# Designing a minibinder for a DUF306 protein

A tryptophan is the lone aromatic residue in this site, a stretch of strands and proline-rich loops on a DUF306 domain-containing protein from Luteitalea sp. Our binder has 78 residues.

Target sequence: MRSATGTMISIAGGLALAGALAASCGNAPTIPQGRPEPVEPGLWGGQQARLTVTANGGTVEYDCGHGGIDQPIATDADGRFVATGWHVQEQGGAVREGAADQKLAARYVGRVRNDDMTLSVELTESGTKLGTFSLEHGKPVRLVKCR

Starting binder: DIDGYSSEEVRIAERIWRDGGAEFLKRKGIPYDPANPGSKSAEPDSYDFFADPDYERFLREKFAESNRAVAAYRAARQ

Structure prediction before any mutation:
């Protein structure tokens, strides 16, 4: 029934031990964490998009398009990043194989929290917003390409 | 915008990371023209940016520069 949990566990919680550790500079969360962190490499999958992150950029696949990120992606201390790259709108069917390769300038704005990412994509010349995607690191994704 | 960044703050950060990324890639011998979206070449298969101390230094320097530029923009709007 009641093992002597109150006595030993309370003493095992050694108030002096925890107090001593808390008194050290170890609980100074304001110590600068201002190091950017690279976005974890690999696959980040969502319902309508798949991002593949590499050390110097990435690629994005959608149902009816694809794009890329042209520089390394790293977050600030709050998990936010801004990157630039390109986007290609793919035509439905096999109507225009060569014409589908026009790369439009794109901006990628994101935020990473643990294994989740929010990625917003915009074509910078037109201001067209392609969408905001919720992605998960390591999540397999099946896209239905519209061609 | 996302998570409290204004559109202008996003543009400020974008320029720093885009231009800094292009300079870093050039230093590593990876061709890229920032005026030509999608012109970046693939890195060599054997090169590991994550093991390169210059990569970490680049990231840290651009992070500090971007934060400083955004802070200056905010102060100027006062």
């Amino acid at each position: 029934m009641r093992s002597a949990t109150g006595t030993m566990i309370s003493i095992a919680g050694g108030l002096a031990l925890a107090g001593a550790l808390a008194a050290s500079c170890g609980n100074a969360p304001t110590i600068p964490q201002g190091r950017p962190e690279p976005v974890e490499p690999g696959l980040w999958g969502g319902q309508q998009a798949r991002l593949t992150v590499t050390a110097n950029g990435g690629t994005v696949e959608y149902d009816c398009g694809h794009g890329g990120i042209d520089q390394p992606i790293a977050t600030d201390a709050d998990g936010r990043f801004v990157a630039t790259g390109w986007h290609v709108q793919e035509q439905g069917g096999a109507v225009r194989e060569g014409a589908a390769d026009q790369k439009l300038a794109a901006r990628y704005v994101g935020r990473v929290r643990n294994d989740d990412m929010t990625l917003s994509v915009e074509l910078t010349e037109s201001g067209t917003k392609l969408g905001t995607f919720s992605l998960e690191h390591g999540k397999p994704v099946r896209l239905v390409k519209c061609r | 915008d996302i998570d409290g960044y204004s559109s202008e703050e996003v543009r400020i950060a974008e320029r720093i990371w885009r231009d800094g990324g292009a300079e870093f890639l050039k230093r590593k011998g990876i061709p890229y023209d920032p005026a030509n979206p999608g012109s970046k070449s693939a890195e060599p298969d054997s090169y590991d940016f994550f093991a390169d101390p210059d990569y970490e230094r680049f990231l840290r320097e651009k992070f500090a520069e971007s934060n400083r530029a955004v802070a200056a923009y905010r102060a100027a709007r006062q």

Every structure and binding effect described here is computed, not measured. Each variant is built on the current lead, the best design so far, and compared with it.

## 1. Position 21

What does G21W do to the binder's first helix? The modelled interaction gets stronger. Gly21 only brushes the target's Gln71 and Pro72, whereas tryptophan packs against both, and against Asp70, whose backbone it also hydrogen-bonds. The pose shifts, and the broad ring probably fills space that glycine leaves empty. This variant becomes the current lead.

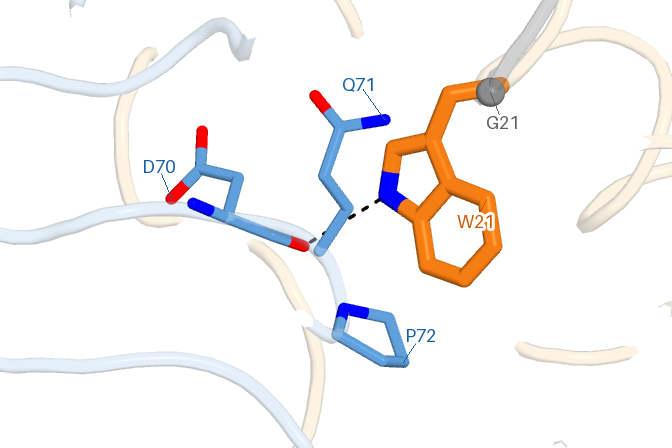
G21W beside target Asp70, Gln71 and Pro72, with the old side chain gray, the new one orange and target residues blue. Throughout, dashed lines are the polar contacts of just the one model drawn; a bond that most other predictions lack is treated as absent in the text.

## 2. Position 5

How does Y5V fare in the binder's opening loop? It ranks far lower. Tyr5 merely grazes the target's Arg80 and Val82, and valine makes no lasting contact. So small a loss hardly explains the result, though the pose moves and the binder's Ile2, Val10 and Arg11 lose packing too.

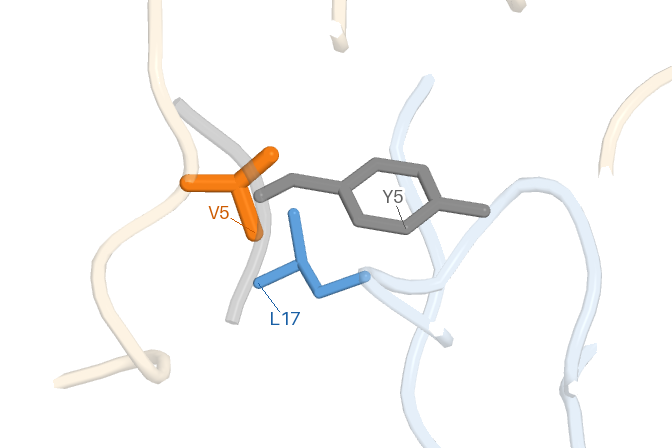
Y5V, shown with target Leu17.

## 3. Position 17

What follows from W17F in the first helix? It is predicted to be neutral, so Trp17 stays. Both rings rest on the target's Val82, suggesting that phenylalanine offers enough hydrophobic surface here.

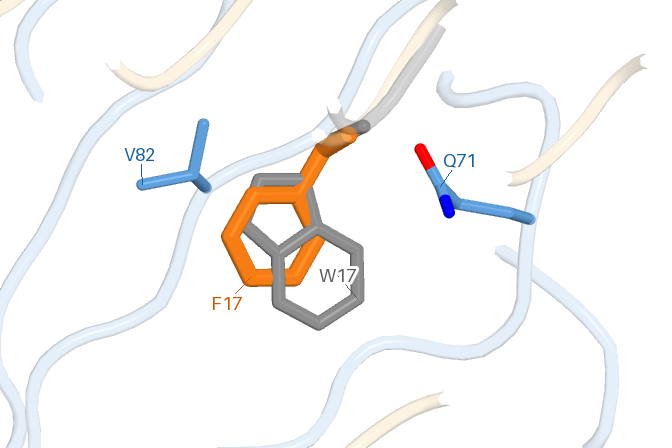
W17F with target Gln71 and Val82.

## 4. Position 3

Does D3Q, in the opening loop, help or hurt? It is expected to hurt. Asp3 forms a salt bridge with the target's Arg111 and a hydrogen bond from its own backbone to Arg80. In a shifted pose, glutamine instead lies against target Val109 and Gly110 and hydrogen-bonds to Ser120. These contacts apparently cannot make up for the charge pair.

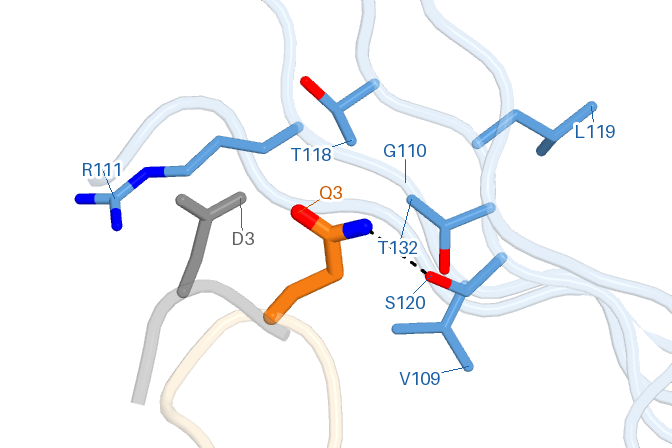
D3Q among target Val109, Gly110, Arg111 and Ser120.

## 5. Position 68

What about R68K, in the third helix? The ranking is essentially unchanged. Neither side chain holds a contact with the target, and the positive charge is preserved. The current lead stands.

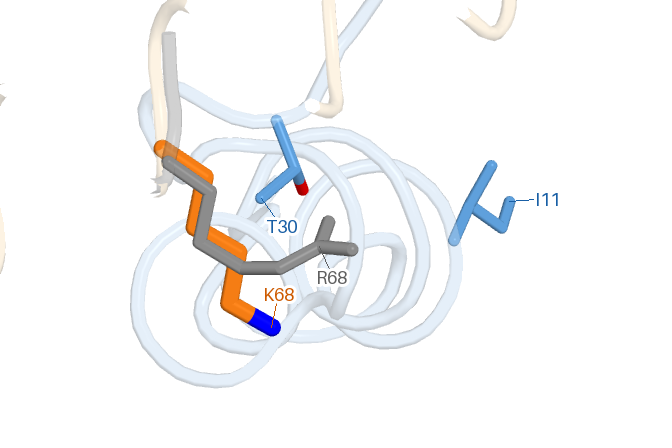
R68K with target Ile11 and Thr30.

## 6. Positions 43 and 49

What happens when E43L, in the second helix, comes with F49G, in the following loop? The predicted effect is strongly negative. Leu43 packs against the target's Asn56, which Glu43 scarcely reaches. But Phe49 covers target Asn56 and Pro72, while glycine only skims Ala55, and the pose changes. Losing the ring is a plausible cause, though this variant cannot separate the replacements.

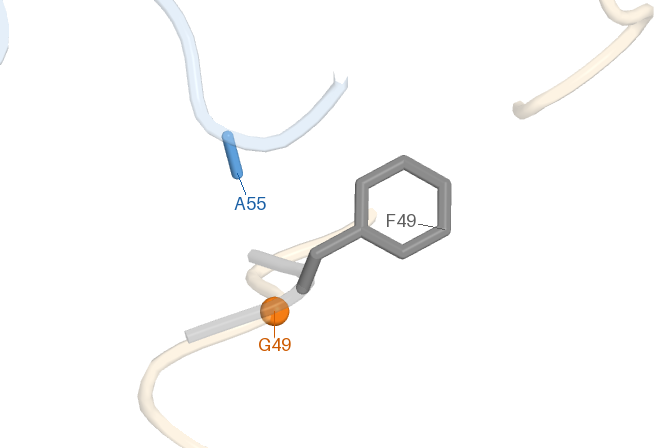
F49G near target Ala55.

## 7. Position 63

What does the added hydroxyl of F63Y do in the third helix? The modelled interaction gets weaker. Phe63 sits against the target's Pro36, Thr75 and Asp76. Tyrosine gains hydrogen bonds to the backbone of target Ala74 and Arg80 but leaves Pro36. Those bonds may not repay the cost of taking a hydroxyl out of water.

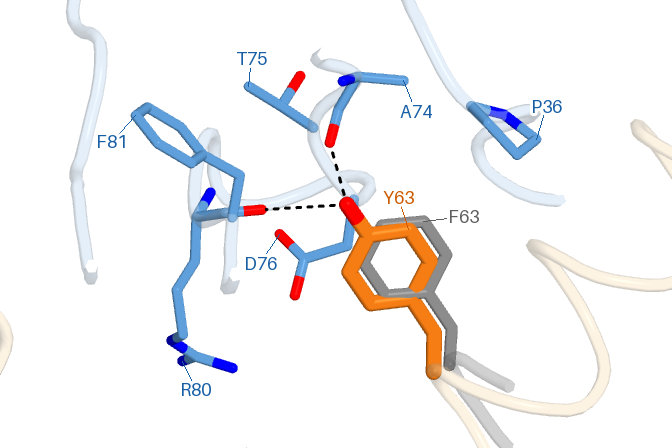
F63Y with target Pro36, Ala74, Thr75, Asp76 and Arg80.

## 8. Position 60

Where does R60H, in the same helix, rank? It comes out about level, and Arg60 stays. Histidine keeps the packing on the target's Pro36 and removes a positive charge from beside its Arg35. That repulsion seems to cost little.

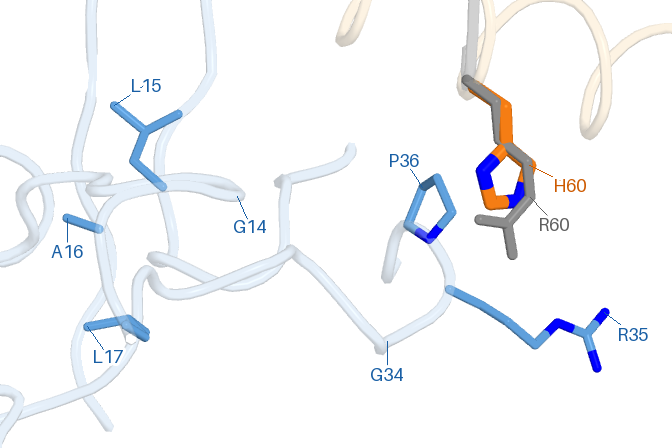
R60H near target Gly34, Arg35 and Pro36.

## 9. Position 63

What is the effect of F63E? It is predicted to be strongly deleterious. Like phenylalanine, glutamate reaches the target's Pro36 and Asp76, but it loses Thr75 and the pose shifts. It also puts an acid beside an acid. Together with F63Y, this suggests a preference for a nonpolar ring.

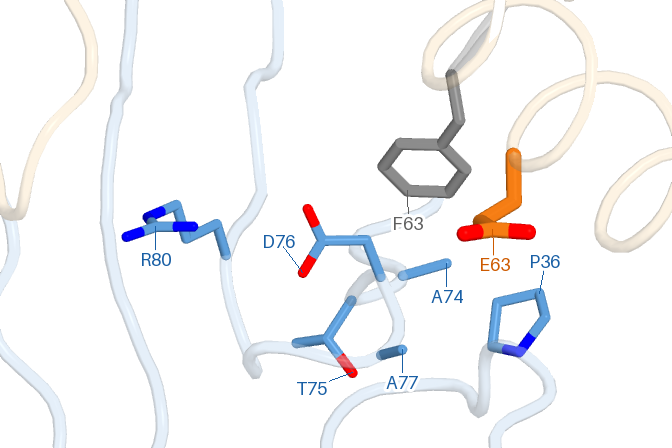
F63E with target Pro36, Thr75 and Asp76.

## 10. Position 14

How does the first helix respond to E14V? The variant ranks far lower. Glu14 forms a salt bridge with the target's Arg107 and a hydrogen bond with Thr84. Valine retains the packing against target Val82 and Arg107 but can make neither polar interaction, which probably accounts for the drop.

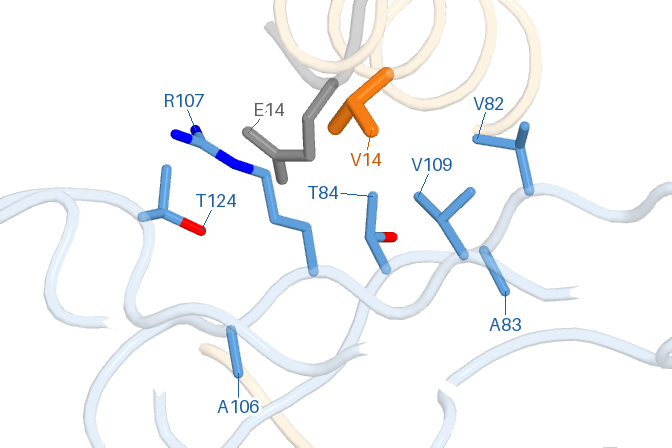
E14V with target Val82, Thr84 and Arg107.

## 11. Positions 2 and 3

What if I2A accompanies D3Q? The pair is expected to hurt. Ile2 lies against the target's Val109 and Ser120, while alanine hardly reaches Ser120. In the shifted pose, Gln3 hydrogen-bonds to target Thr118, but the salt bridge to Arg111 is gone. Since D3Q also ranks lower alone, the cost of I2A is unclear.

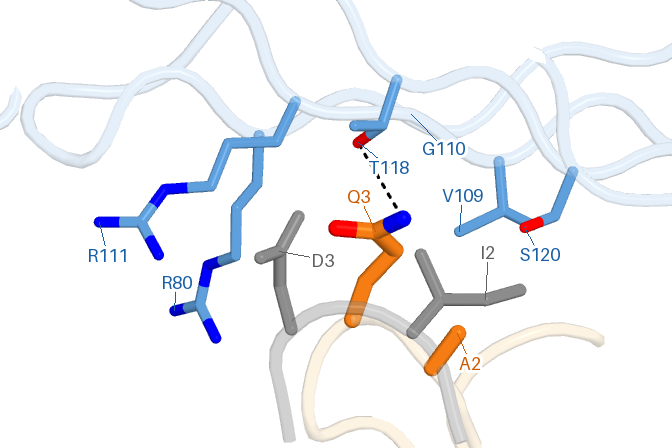
I2A and D3Q with target Val109, Arg111, Thr118 and Ser120.

## 12. Positions 10 and 14

What comes of V10S with E14D, a turn apart on the first helix? The predicted effect is positive. Ser10 trades valine's packing on the target's Val109 for a hydrogen bond to Glu122. Asp14 still lies against target Arg107, but gives up the salt bridge and hydrogen-bonds to Thr124 instead of Thr84.

As the pose shifts, the binder's Asp3 takes over the pairing with target Arg107, and its Ser7 bonds to Glu122. This rearranged polar network may explain the gain, but neither replacement can be credited alone. Both enter the current lead.

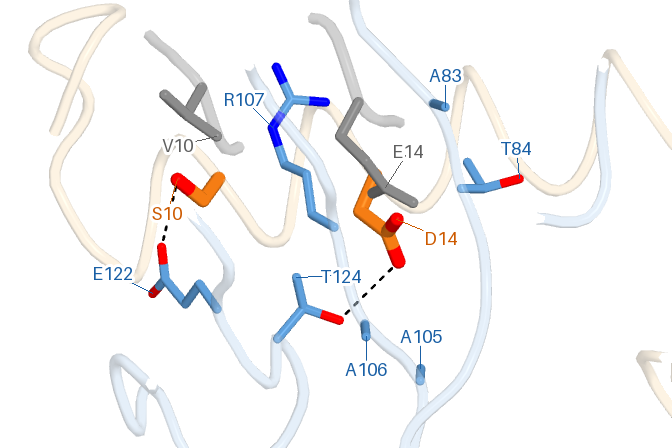
V10S and E14D with target Thr84, Arg107, Glu122 and Thr124.

## 13. Position 17

Where does W17V leave us? The modelled interaction gets weaker. Valine still meets the target's Val82, but the pose moves and the binder's Asp3 loses its salt bridge to Arg107. Since phenylalanine is tolerated in the earlier lead, a bulky ring may help hold the helix in position.

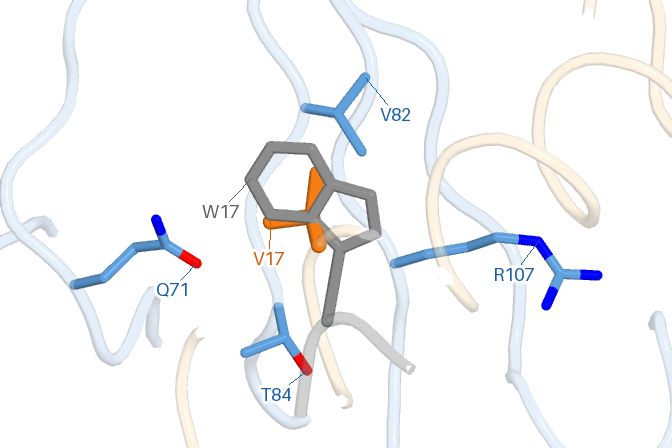
W17V with target Gln71, Val82, Thr84 and Arg107.

## 14. Positions 37 and 55

How does P37F, in a loop, fare alongside Y55M, in the third helix? The variant ranks far lower, though its pose is too uncertain to show new contacts. In the current lead, Pro37 rests on the target's tryptophan, Trp86, and hydrogen-bonds through its backbone to Lys103, while Tyr55 covers target Pro72 and Ala74. Losing either the rigid proline or the aromatic ring could be responsible.

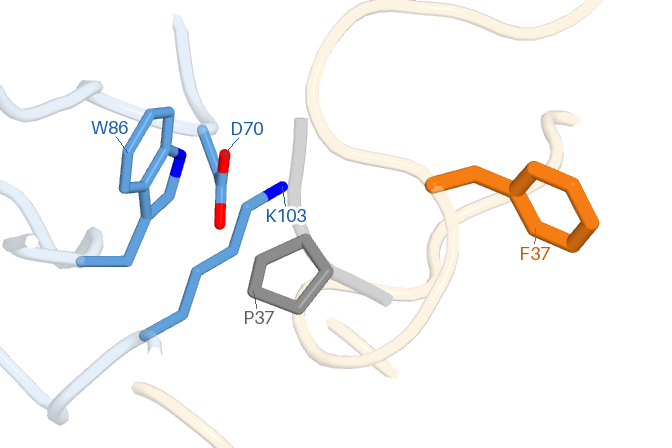
P37F laid onto the earlier pose, with target Asp70, Trp86 and Lys103.

## 15. Position 44

What does P44Y do in the second helix? It is predicted to be beneficial. Pro44 has no persistent target contact. Tyrosine packs against the target's Asn56 and hydrogen-bonds to the backbone of Asn56 and Asp70. The binder's own backbone at Tyr44, Asp45 and Tyr47 now bonds to that asparagine too. Both the longer reach and the backbone freed from proline may contribute. This variant becomes the current lead.

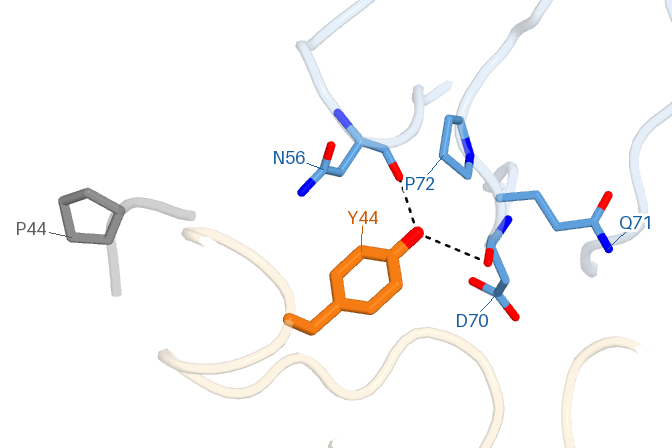
P44Y with target Asn56, Asp70, Gln71 and Pro72.

## 16. Position 60

What changes with R60F? The predicted effect is negligible, and Arg60 stays. Arginine now packs against the target's Ile31, whereas phenylalanine only brushes Ile31 and Pro32. As with histidine, this position seems forgiving.

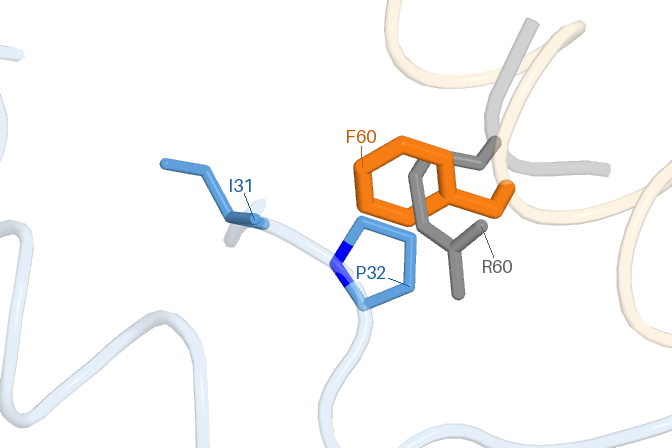
R60F near target Ile31 and Pro32.

## What this target wants

The best design is the variant from trial 15, carrying V10S, E14D, G21W and P44Y. It ranks far higher than the start, with a confidently predicted interface.

Final binder: DIDGYSSEESRIADRIWRDGWAEFLKRKGIPYDPANPGSKSAEYDSYDFFADPDYERFLREKFAESNRAVAAYRAARQ

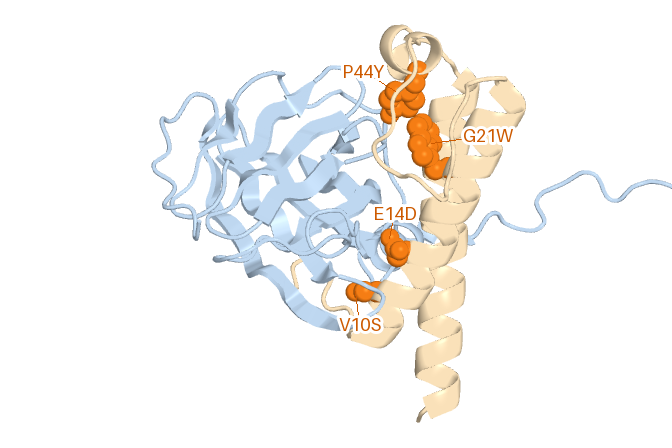
The final complex, with the target pale blue, the binder pale orange and side chains that differ from the start as orange spheres.

The predictions favor large rings that can also hydrogen-bond along the target's loops: binder Trp21 at target Asp70 to Pro72, and binder Tyr44 at target Asn56 and Asp70. They also favor an aromatic at binder position 17, over target Val82, and phenylalanine at 63, which finishes against target Pro32 and Val82.

Near the target's Arg107, Glu122 and Thr124, they favor polar partners: an acid at binder position 3, and Ser10 together with Asp14. Binder Ile2, Pro37, Phe49 and Tyr55 supply packing that seems worth keeping, though each is tested only in a pair. Positions 60 and 68 tolerate the replacements tried.

The predictions argue against valine at binder positions 5, 14 or 17, removing the charge at 3, and adding a hydroxyl or an acid at 63. A new hydrogen bond is not enough by itself, as Gln3 and Tyr63 both gain such bonds and still rank lower.